Side-chain changes in a minibinder against a DUF3859 domain-containing protein

The most distinctive residue of this site is a phenylalanine on a loop, with aspartates close by on either side. It belongs to the target, a DUF3859 domain-containing protein from Paracoccaceae, and the binder is a 65-residue miniprotein. All structures here are predicted, and the binding changes come from a computational assessment of them, not from measurements.

Target sequence: MSPILRLALAFCLAAPAALADPAAPALSPGIRLVDYGIYCETESVGTTPAPETSLGYIDTLPGVPQMIYRQQTIPARLGTSFGVVIEADRPIPGVRIETWKPGAARAETWYDDIFADTPQMRGFAFDYPEEIILGTWRMEAWEGDTMLYSVEFEVQPAEKLPGISSDCNLMS

Starting binder: MIKAKIKWYFSKDGKEIPGIKISFERIDEKELEKLLKNFIEIAKLLAKKGYTLKELELEIEFEEE

Modelled complex:
Amino acid sequence: MSPILRLALAFCLAAPAALADPAAPALSPGIRLVDYGIYCETESVGTTPAPETSLGYIDTLPGVPQMIYRQQTIPARLGTSFGVVIEADRPIPGVRIETWKPGAARAETWYDDIFADTPQMRGFAFDYPEEIILGTWRMEAWEGDTMLYSVEFEVQPAEKLPGISSDCNLMS
Amino acid sequence: MIKAKIKWYFSKDGKEIPGIKISFERIDEKELEKLLKNFIEIAKLLAKKGYTLKELELEIEFEEE
Repeated sequence: MSPILRLALAFCLAAPAALADPAAPALSPGIRLVDYGIYCETESVGTTPAPETSLGYIDTLPGVPQMIYRQQTIPARLGTSFGVVIEADRPIPGVRIETWKPGAARAETWYDDIFADTPQMRGFAFDYPEEIILGTWRMEAWEGDTMLYSVEFEVQPAEKLPGISSDCNLMS
Repeated sequence: MIKAKIKWYFSKDGKEIPGIKISFERIDEKELEKLLKNFIEIAKLLAKKGYTLKELELEIEFEEE
């Protein structure tokens, strides 16, 4: 037995499964993923109480942003914003919106309505260093026990994504 | 061009449930009509479940640019 074979076995046992590509988005019938990825955060026009989130509130944006990079891999950099633009065939009241951070025992949760044939944004912004957590993030929406969508994002060290600029001064 | 901001709360059995807050800029009248129709349908669905509209805040600005 060569030393190479023993190293290969140890390497297989230590394979970094956490660095795999994000899963493809899962969508229920009548739910569309209009866009997704990295966007430039705009100034908030208000807040909504969300006691089951880390800030206790969520920001209301002035509209649906245009994604500057349509991808599920996210650089771990302050000022990075990412998320999904969702559209449904029907109005759905009281949807549970969940954000699963890497390693969390429970989702950050708030409630929202989904409007028929109306693009709506759900996102997260790295505004503080403690919000930047490497690994798999999952953005989900539920109508009771029925999943409406589930979208994964992989937050990676920024040096692994050298083509991604966070220069948002050009957005208007 | 229209800016619209809609915020509401629904309640059931005396307890308030946080409502949706919608804010749109630079939309036309047809888009505003669609938003209002959606709100009415949401309210009807919630009424069937015993919810009552508690508060409605509606701000609409018409802009010429």

At the start, binder residues Trp8, Ile22, Leu35, Asn38 and Ile42 gather around that phenylalanine, the target's Phe115. Trp8 also hydrogen-bonds to target Asp113, and the binder's helix runs past target Pro91 and Pro93. Each mutant is made from the best design so far, which I call the template.

1. The first mutant has methionine in place of Leu35 and tyrosine in place of Phe39, both in the helix. Versus the template, it is probably a far weaker binder. Leu35 rests against target Phe115, while Phe39 has no consistent target contact. The mutant cannot be placed reliably on the target, so there are no new contacts to read, and neither change can be blamed alone. The template stays.

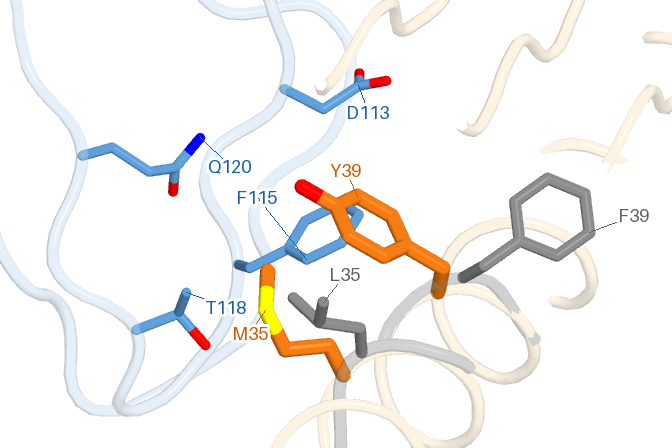
Methionine in place of Leu35 and tyrosine in place of Phe39, overlaid on the template's pose, with old side chains gray, new ones orange and target residues, including Asp113 and Phe115, blue. Only one of the repeated predictions is pictured each time, with dashes for its possible hydrogen bonds; a bond that most other predictions lack is treated as absent in the text.

2. Next come lysine in place of Ile20, on the second strand, and methionine in place of Asn38, in the helix. According to the structural model, the pair greatly decreases binding, and it is dropped. Ile20 lies against target Asp112 and Asp113, and Asn38 hydrogen-bonds to the backbone of target Ala116. Lysine looks attractive beside two aspartates, but no dependable complex emerges. One possible cost is that methionine's side chain cannot replace the asparagine's hydrogen bond.

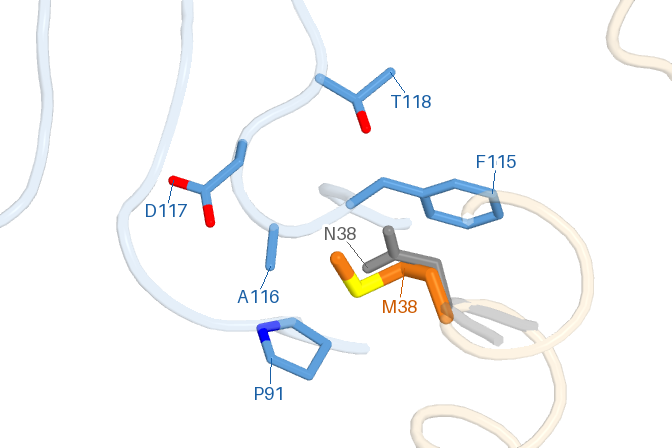
Methionine in place of Asn38, overlaid on the template's pose near target Phe115, Ala116 and Asp117.

3. This mutant has isoleucine in place of Lys21 and leucine in place of Ile22 on the second strand, plus methionine in place of Leu45 in the helix. It is predicted to bind more tightly. Position 21 trades a hydrogen bond to the backbone of target Thr47 for packing on target Thr60, and a branched isoleucine generally suits a strand. Leu22 still meets target Phe115, and Met45 still covers target Pro91 and Pro93. Binder Ile17 also gains contact with target Gly94 and Tyr111. Better nonpolar fit is a plausible explanation, and all three changes enter the template with shared credit.

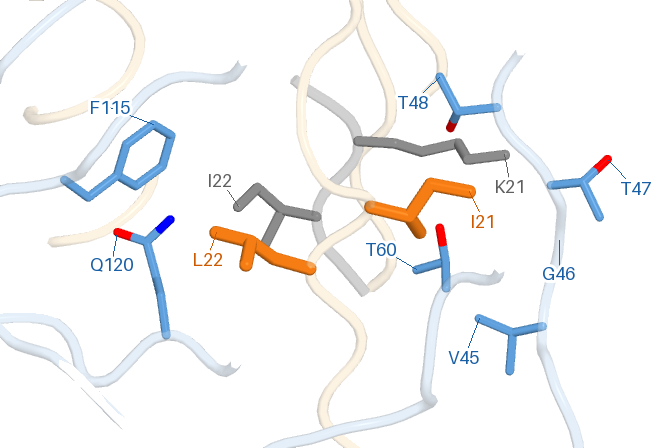
Isoleucine in place of Lys21 and leucine in place of Ile22, with target Thr47, Thr60 and Phe115.

4. Valine in place of Ile17 and glutamate in place of Pro18 alter a binder loop, alongside threonine in place of Asn38. Against the template, this is probably a much weaker binder, and it is set aside. Ile17 touches target Gly94, Tyr111 and Asp112, and Pro18 touches target Thr48. The mutant's position on the target is uncertain, so I can only suggest causes: a looser loop without its proline, or a branched threonine sitting poorly in the helix.

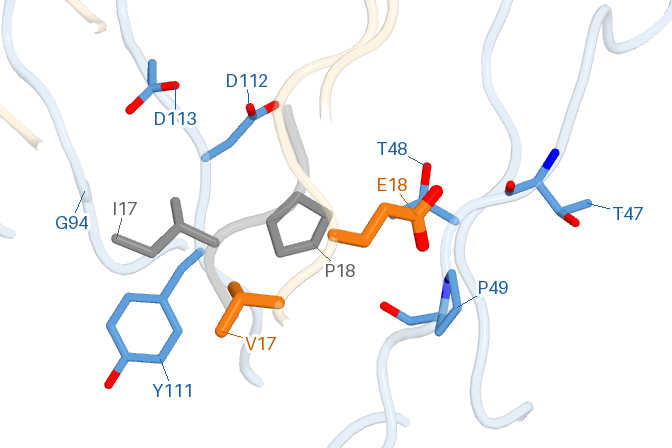
Valine in place of Ile17 and glutamate in place of Pro18, overlaid on the template's pose near target Thr48, Tyr111 and Asp112.

5. The first strand takes arginine in place of Lys7 and aspartate in place of Trp8. In the model, these changes decrease binding. Arg7 gains a hydrogen bond to the backbone of target Thr47, which the lysine only grazes. Position 8, however, loses its hydrogen bond to target Asp113 and its packing on Phe115, and now sets a negative charge beside Asp113. Repulsion and lost packing likely outweigh the new bond, and the template is unchanged.

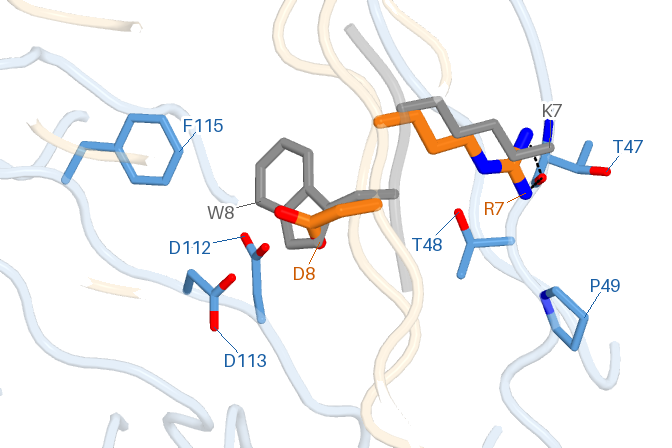
Arginine in place of Lys7 and aspartate in place of Trp8, with target Thr47, Asp113 and Phe115.

6. Here the only change is tyrosine in place of Trp8. This sequence is expected to bind more tightly and becomes the template. Tyrosine keeps the hydrogen bond and packing with target Asp113, though it gives up Phe115. Binder Ile21 picks up target Gly46, while the binder's Ile17 and Pro18 lose some contacts. The gain belongs to this one change, but the contacts do not clearly explain it. Perhaps the smaller ring presents its donor to the aspartate more comfortably.

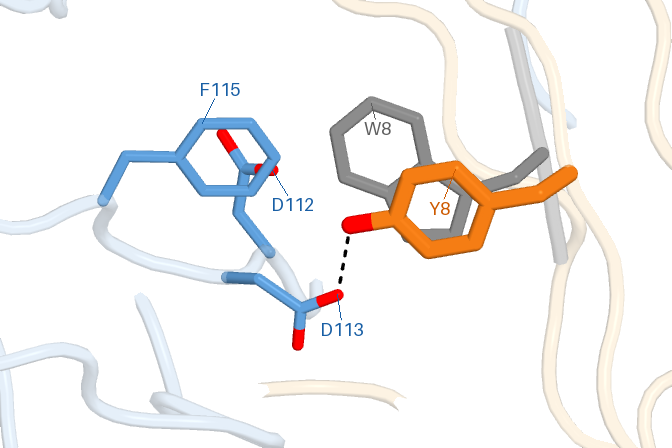
Tyrosine in place of Trp8, with target Asp112, Asp113 and Phe115.

7. Methionine in place of Tyr8 comes with isoleucine in place of Leu35. Compared with the template, this mutant is probably far weaker, so neither change is kept. The model finds no convincing way to seat it. Methionine has no hydroxyl to offer target Asp113, and isoleucine reshapes a contact with target Phe115. The missing hydrogen bond is a reasonable suspect, although this pair cannot separate the two effects.

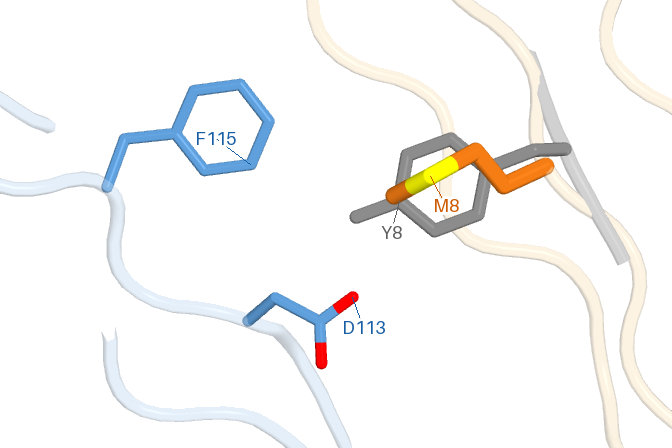
Methionine in place of Tyr8, overlaid on the template's pose beside target Asp113 and Phe115.

8. Now take leucine in place of Ile20, on the second strand, and lysine in place of Leu46, in the helix. The structural model says that they increase binding. Leu20 reaches both Asp112 and Asp113 of the target, where the template's isoleucine reaches only Asp112. Lys46 keeps the contact with target Pro93 and adds a salt bridge to Asp113, a natural job for a long hydrocarbon stem with a positive tip. Binder Phe39 also comes onto target Phe115. Either change could contribute, and both carry forward.

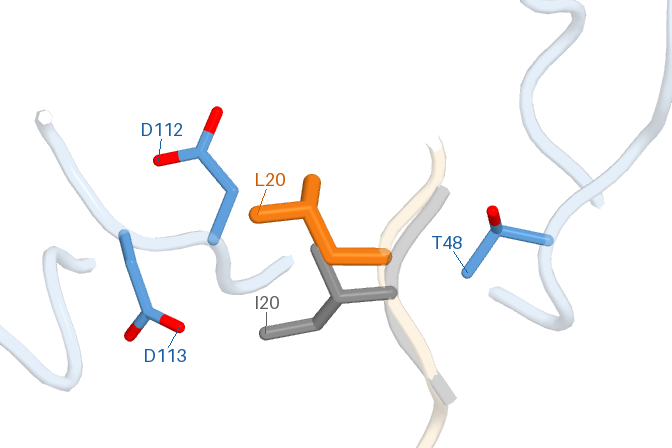
Leucine in place of Ile20, with target Thr48, Asp112 and Asp113.

9. This mutant has leucine in place of Tyr8 and leucine in place of the helix residue Glu41. It is predicted to bind much more loosely and is discarded. In the current template, Tyr8 hydrogen-bonds to target Asp113 and touches Phe115, whereas Glu41 only brushes target Pro91. The mutant's own contacts are too uncertain to interpret. Still, every mutant so far without an aromatic hydrogen-bond donor at position 8 fares worse, though always with a second change present.

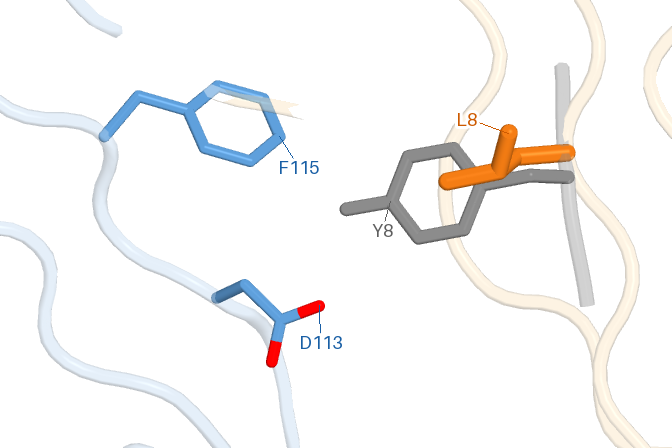
Leucine in place of Tyr8, with target Asp113 and Phe115.

10. Glutamine in place of Gly19, in the loop before the second strand, is paired with isoleucine in place of Leu35. Versus the template, this is probably the stronger binder, and it takes over. Glycine hardly reaches target Thr48, but Gln19 hydrogen-bonds to the backbone of target Thr47 and uses its own backbone to bond with Thr48. Ile35 keeps the packing on target Phe115. The new bonds may explain the gain despite a few contacts lost elsewhere. Since Ile35 is acceptable here, Met8 looks the likelier problem in mutant 7.

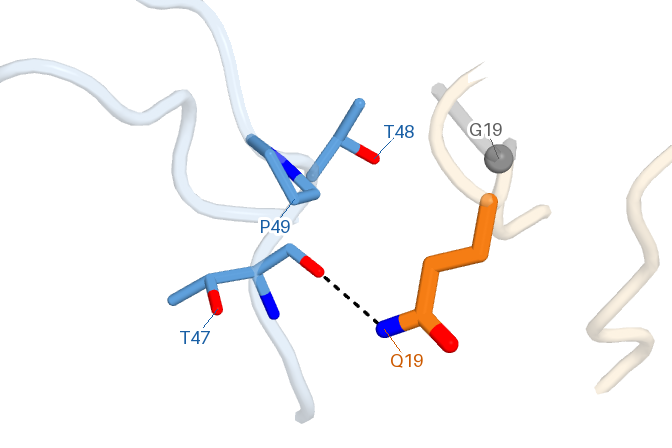
Glutamine in place of Gly19, with target Thr47, Thr48 and Pro49.

11. The helix receives serine in place of Asn38 and glutamate in place of Lys44. According to the model, binding is essentially unaffected, so the template stays. Serine no longer packs against target Ala116, but it preserves the hydrogen bond to that residue's backbone and the contact with Phe115. Binder position 44 makes no lasting contact with either charge. A small polar side chain therefore seems able to do the asparagine's main job.

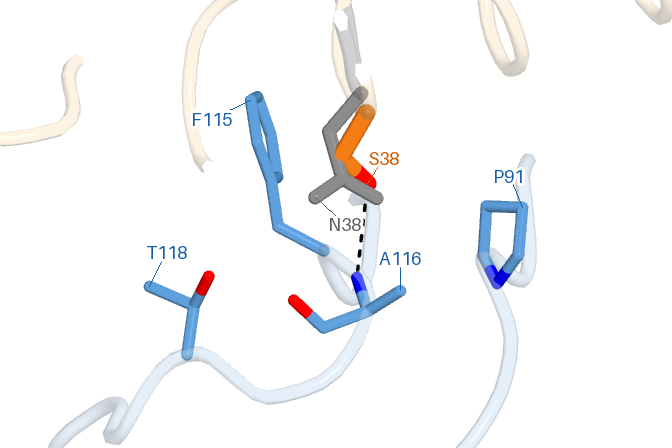
Serine in place of Asn38, with target Pro91, Phe115 and Ala116.

12. Serine in place of Asn38 returns, now with leucine in place of Glu63 on the binder's third strand. The sequence is predicted to bind about as tightly as the template and is not adopted. Ser38 again bonds to the backbone of target Ala116, and neither side chain at binder position 63 engages the target. Extra hydrophobic surface presumably earns nothing without a partner to cover it.

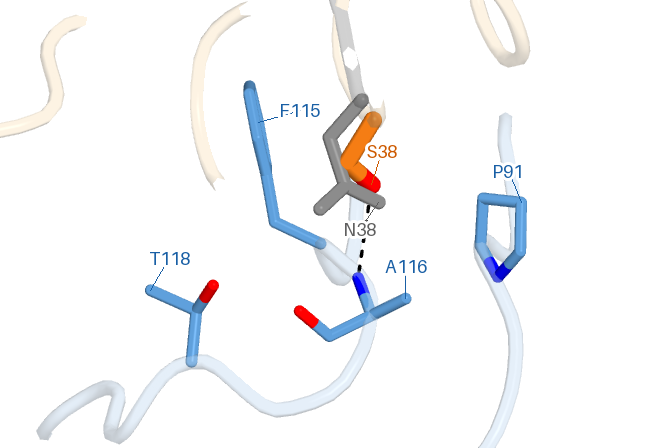
Serine in place of Asn38, with target Phe115, Ala116 and Thr118.

13. Leucine in place of Ile2 and valine in place of Ile60 alter the binder's first and third strands. This mutant is probably about as good a binder as the template, which remains. Neither position has a regular target contact before or after. Elsewhere, binder Tyr8 regains target Phe115 and binder Lys34 stops packing against target Asp117, with no evident net effect.

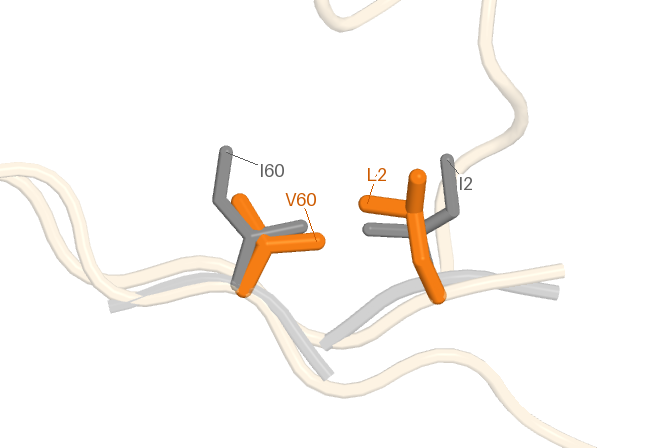
Leucine in place of Ile2 and valine in place of Ile60, with no target residue near enough to draw.

14. Alanine in place of Ser23, on the second strand, joins serine in place of Asn38. Modelled binding is about the same, and neither is retained. Alanine still touches target Pro62 but loses the serine's hydrogen bond to its backbone. A main-chain hydrogen bond appears between binder Glu25 and that proline, which may compensate. Ser38 holds its bond to target Ala116 as before.

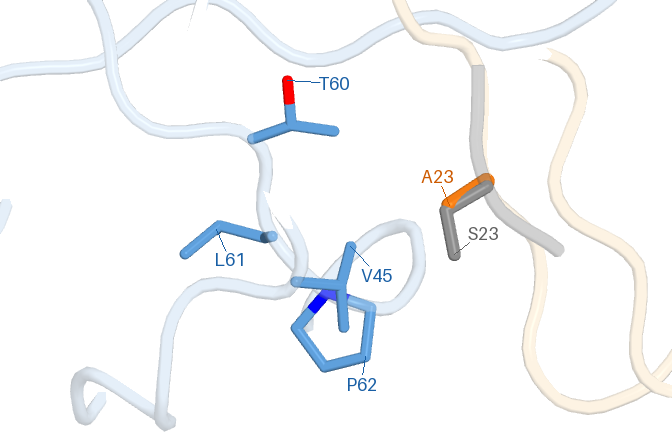
Alanine in place of Ser23, with target Thr60, Leu61 and Pro62.

15. The single change here is isoleucine in place of Lys5, on the first strand. The sequence is expected to bind with roughly unchanged tightness, so Lys5 stays. The lysine lies against target Val45 and hydrogen-bonds to its backbone, while isoleucine makes only glancing contact. Binder Gln19 also loses its bond to target Thr47. These losses do not account for a level result, unless such bonds contribute little individually.

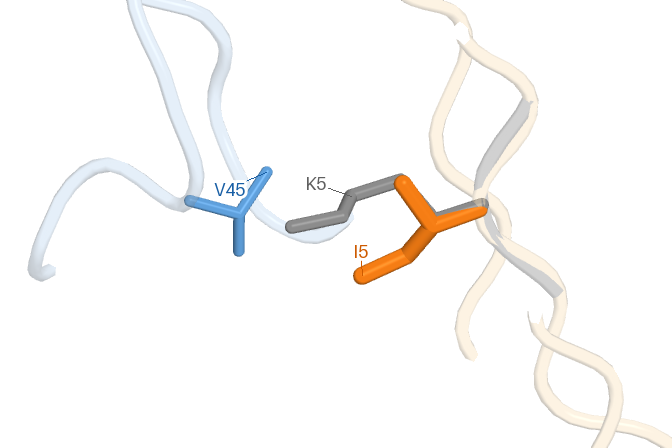
Isoleucine in place of Lys5, with target Val45.

16. Alanine in place of Ser23 is combined with lysine in place of Glu41. Set against the template, this is probably an equally good binder, and the template stands. Ala23 again loses a hydrogen bond to target Pro62 while binder Glu25 gains one. Lys41 leans on target Pro91 just as the glutamate does, suggesting that this contact depends on the side chain's stem more than its charge.

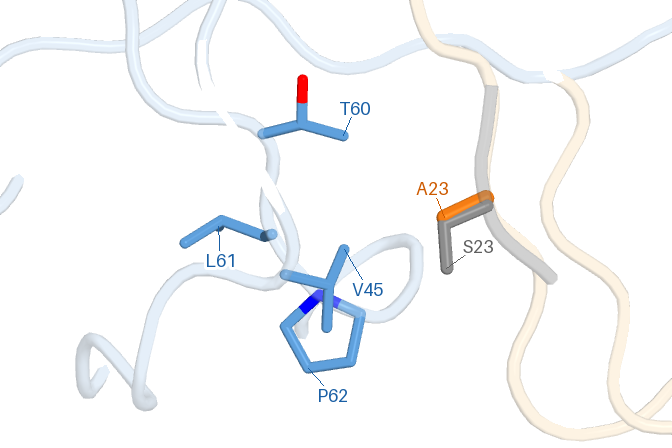
Alanine in place of Ser23, with target Val45, Thr60 and Pro62.

The best design overall is mutant 10, which is predicted to bind far more strongly than the start and has a confidently modelled interface. It carries Tyr8, Gln19, Leu20, Ile21, Leu22, Ile35, Met45 and Lys46.

Final binder: MIKAKIKYYFSKDGKEIPQLILSFERIDEKELEKILKNFIEIAKMKAKKGYTLKELELEIEFEEE

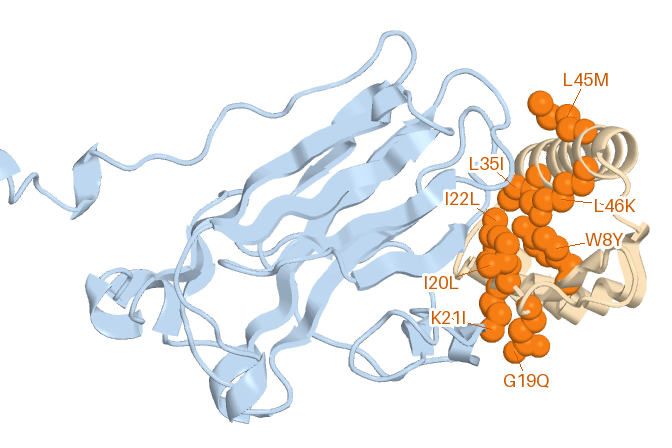
The whole final complex, with the target pale blue, the binder pale orange and side chains that differ from the start as orange spheres.

For this target, the predictions favor a nonpolar cradle around its Phe115, supplied by binder Leu22, Ile35, Phe39 and Ile42, with Met45 covering the target's Pro91 and Pro93. Around target Asp113, they favor an aromatic hydrogen-bond donor at binder position 8, tyrosine ahead of tryptophan, together with leucine at 20 and lysine at 46. Binder position 38 suits asparagine or serine, both able to bond to the backbone of target Ala116. Along the target's Thr47 strand, the preferred design uses glutamine at 19 for hydrogen bonding and isoleucine at 21 for packing.

The predictions argue against an acidic or aliphatic residue at binder position 8, and against methionine or threonine at 38. Be wary too of Val17, Glu18, Lys20, Met35 and Tyr39 in the binder, remembering that all these warnings come from combined changes. The substitutions tried at binder positions 2, 5, 23, 44, 60 and 63 make little predicted difference.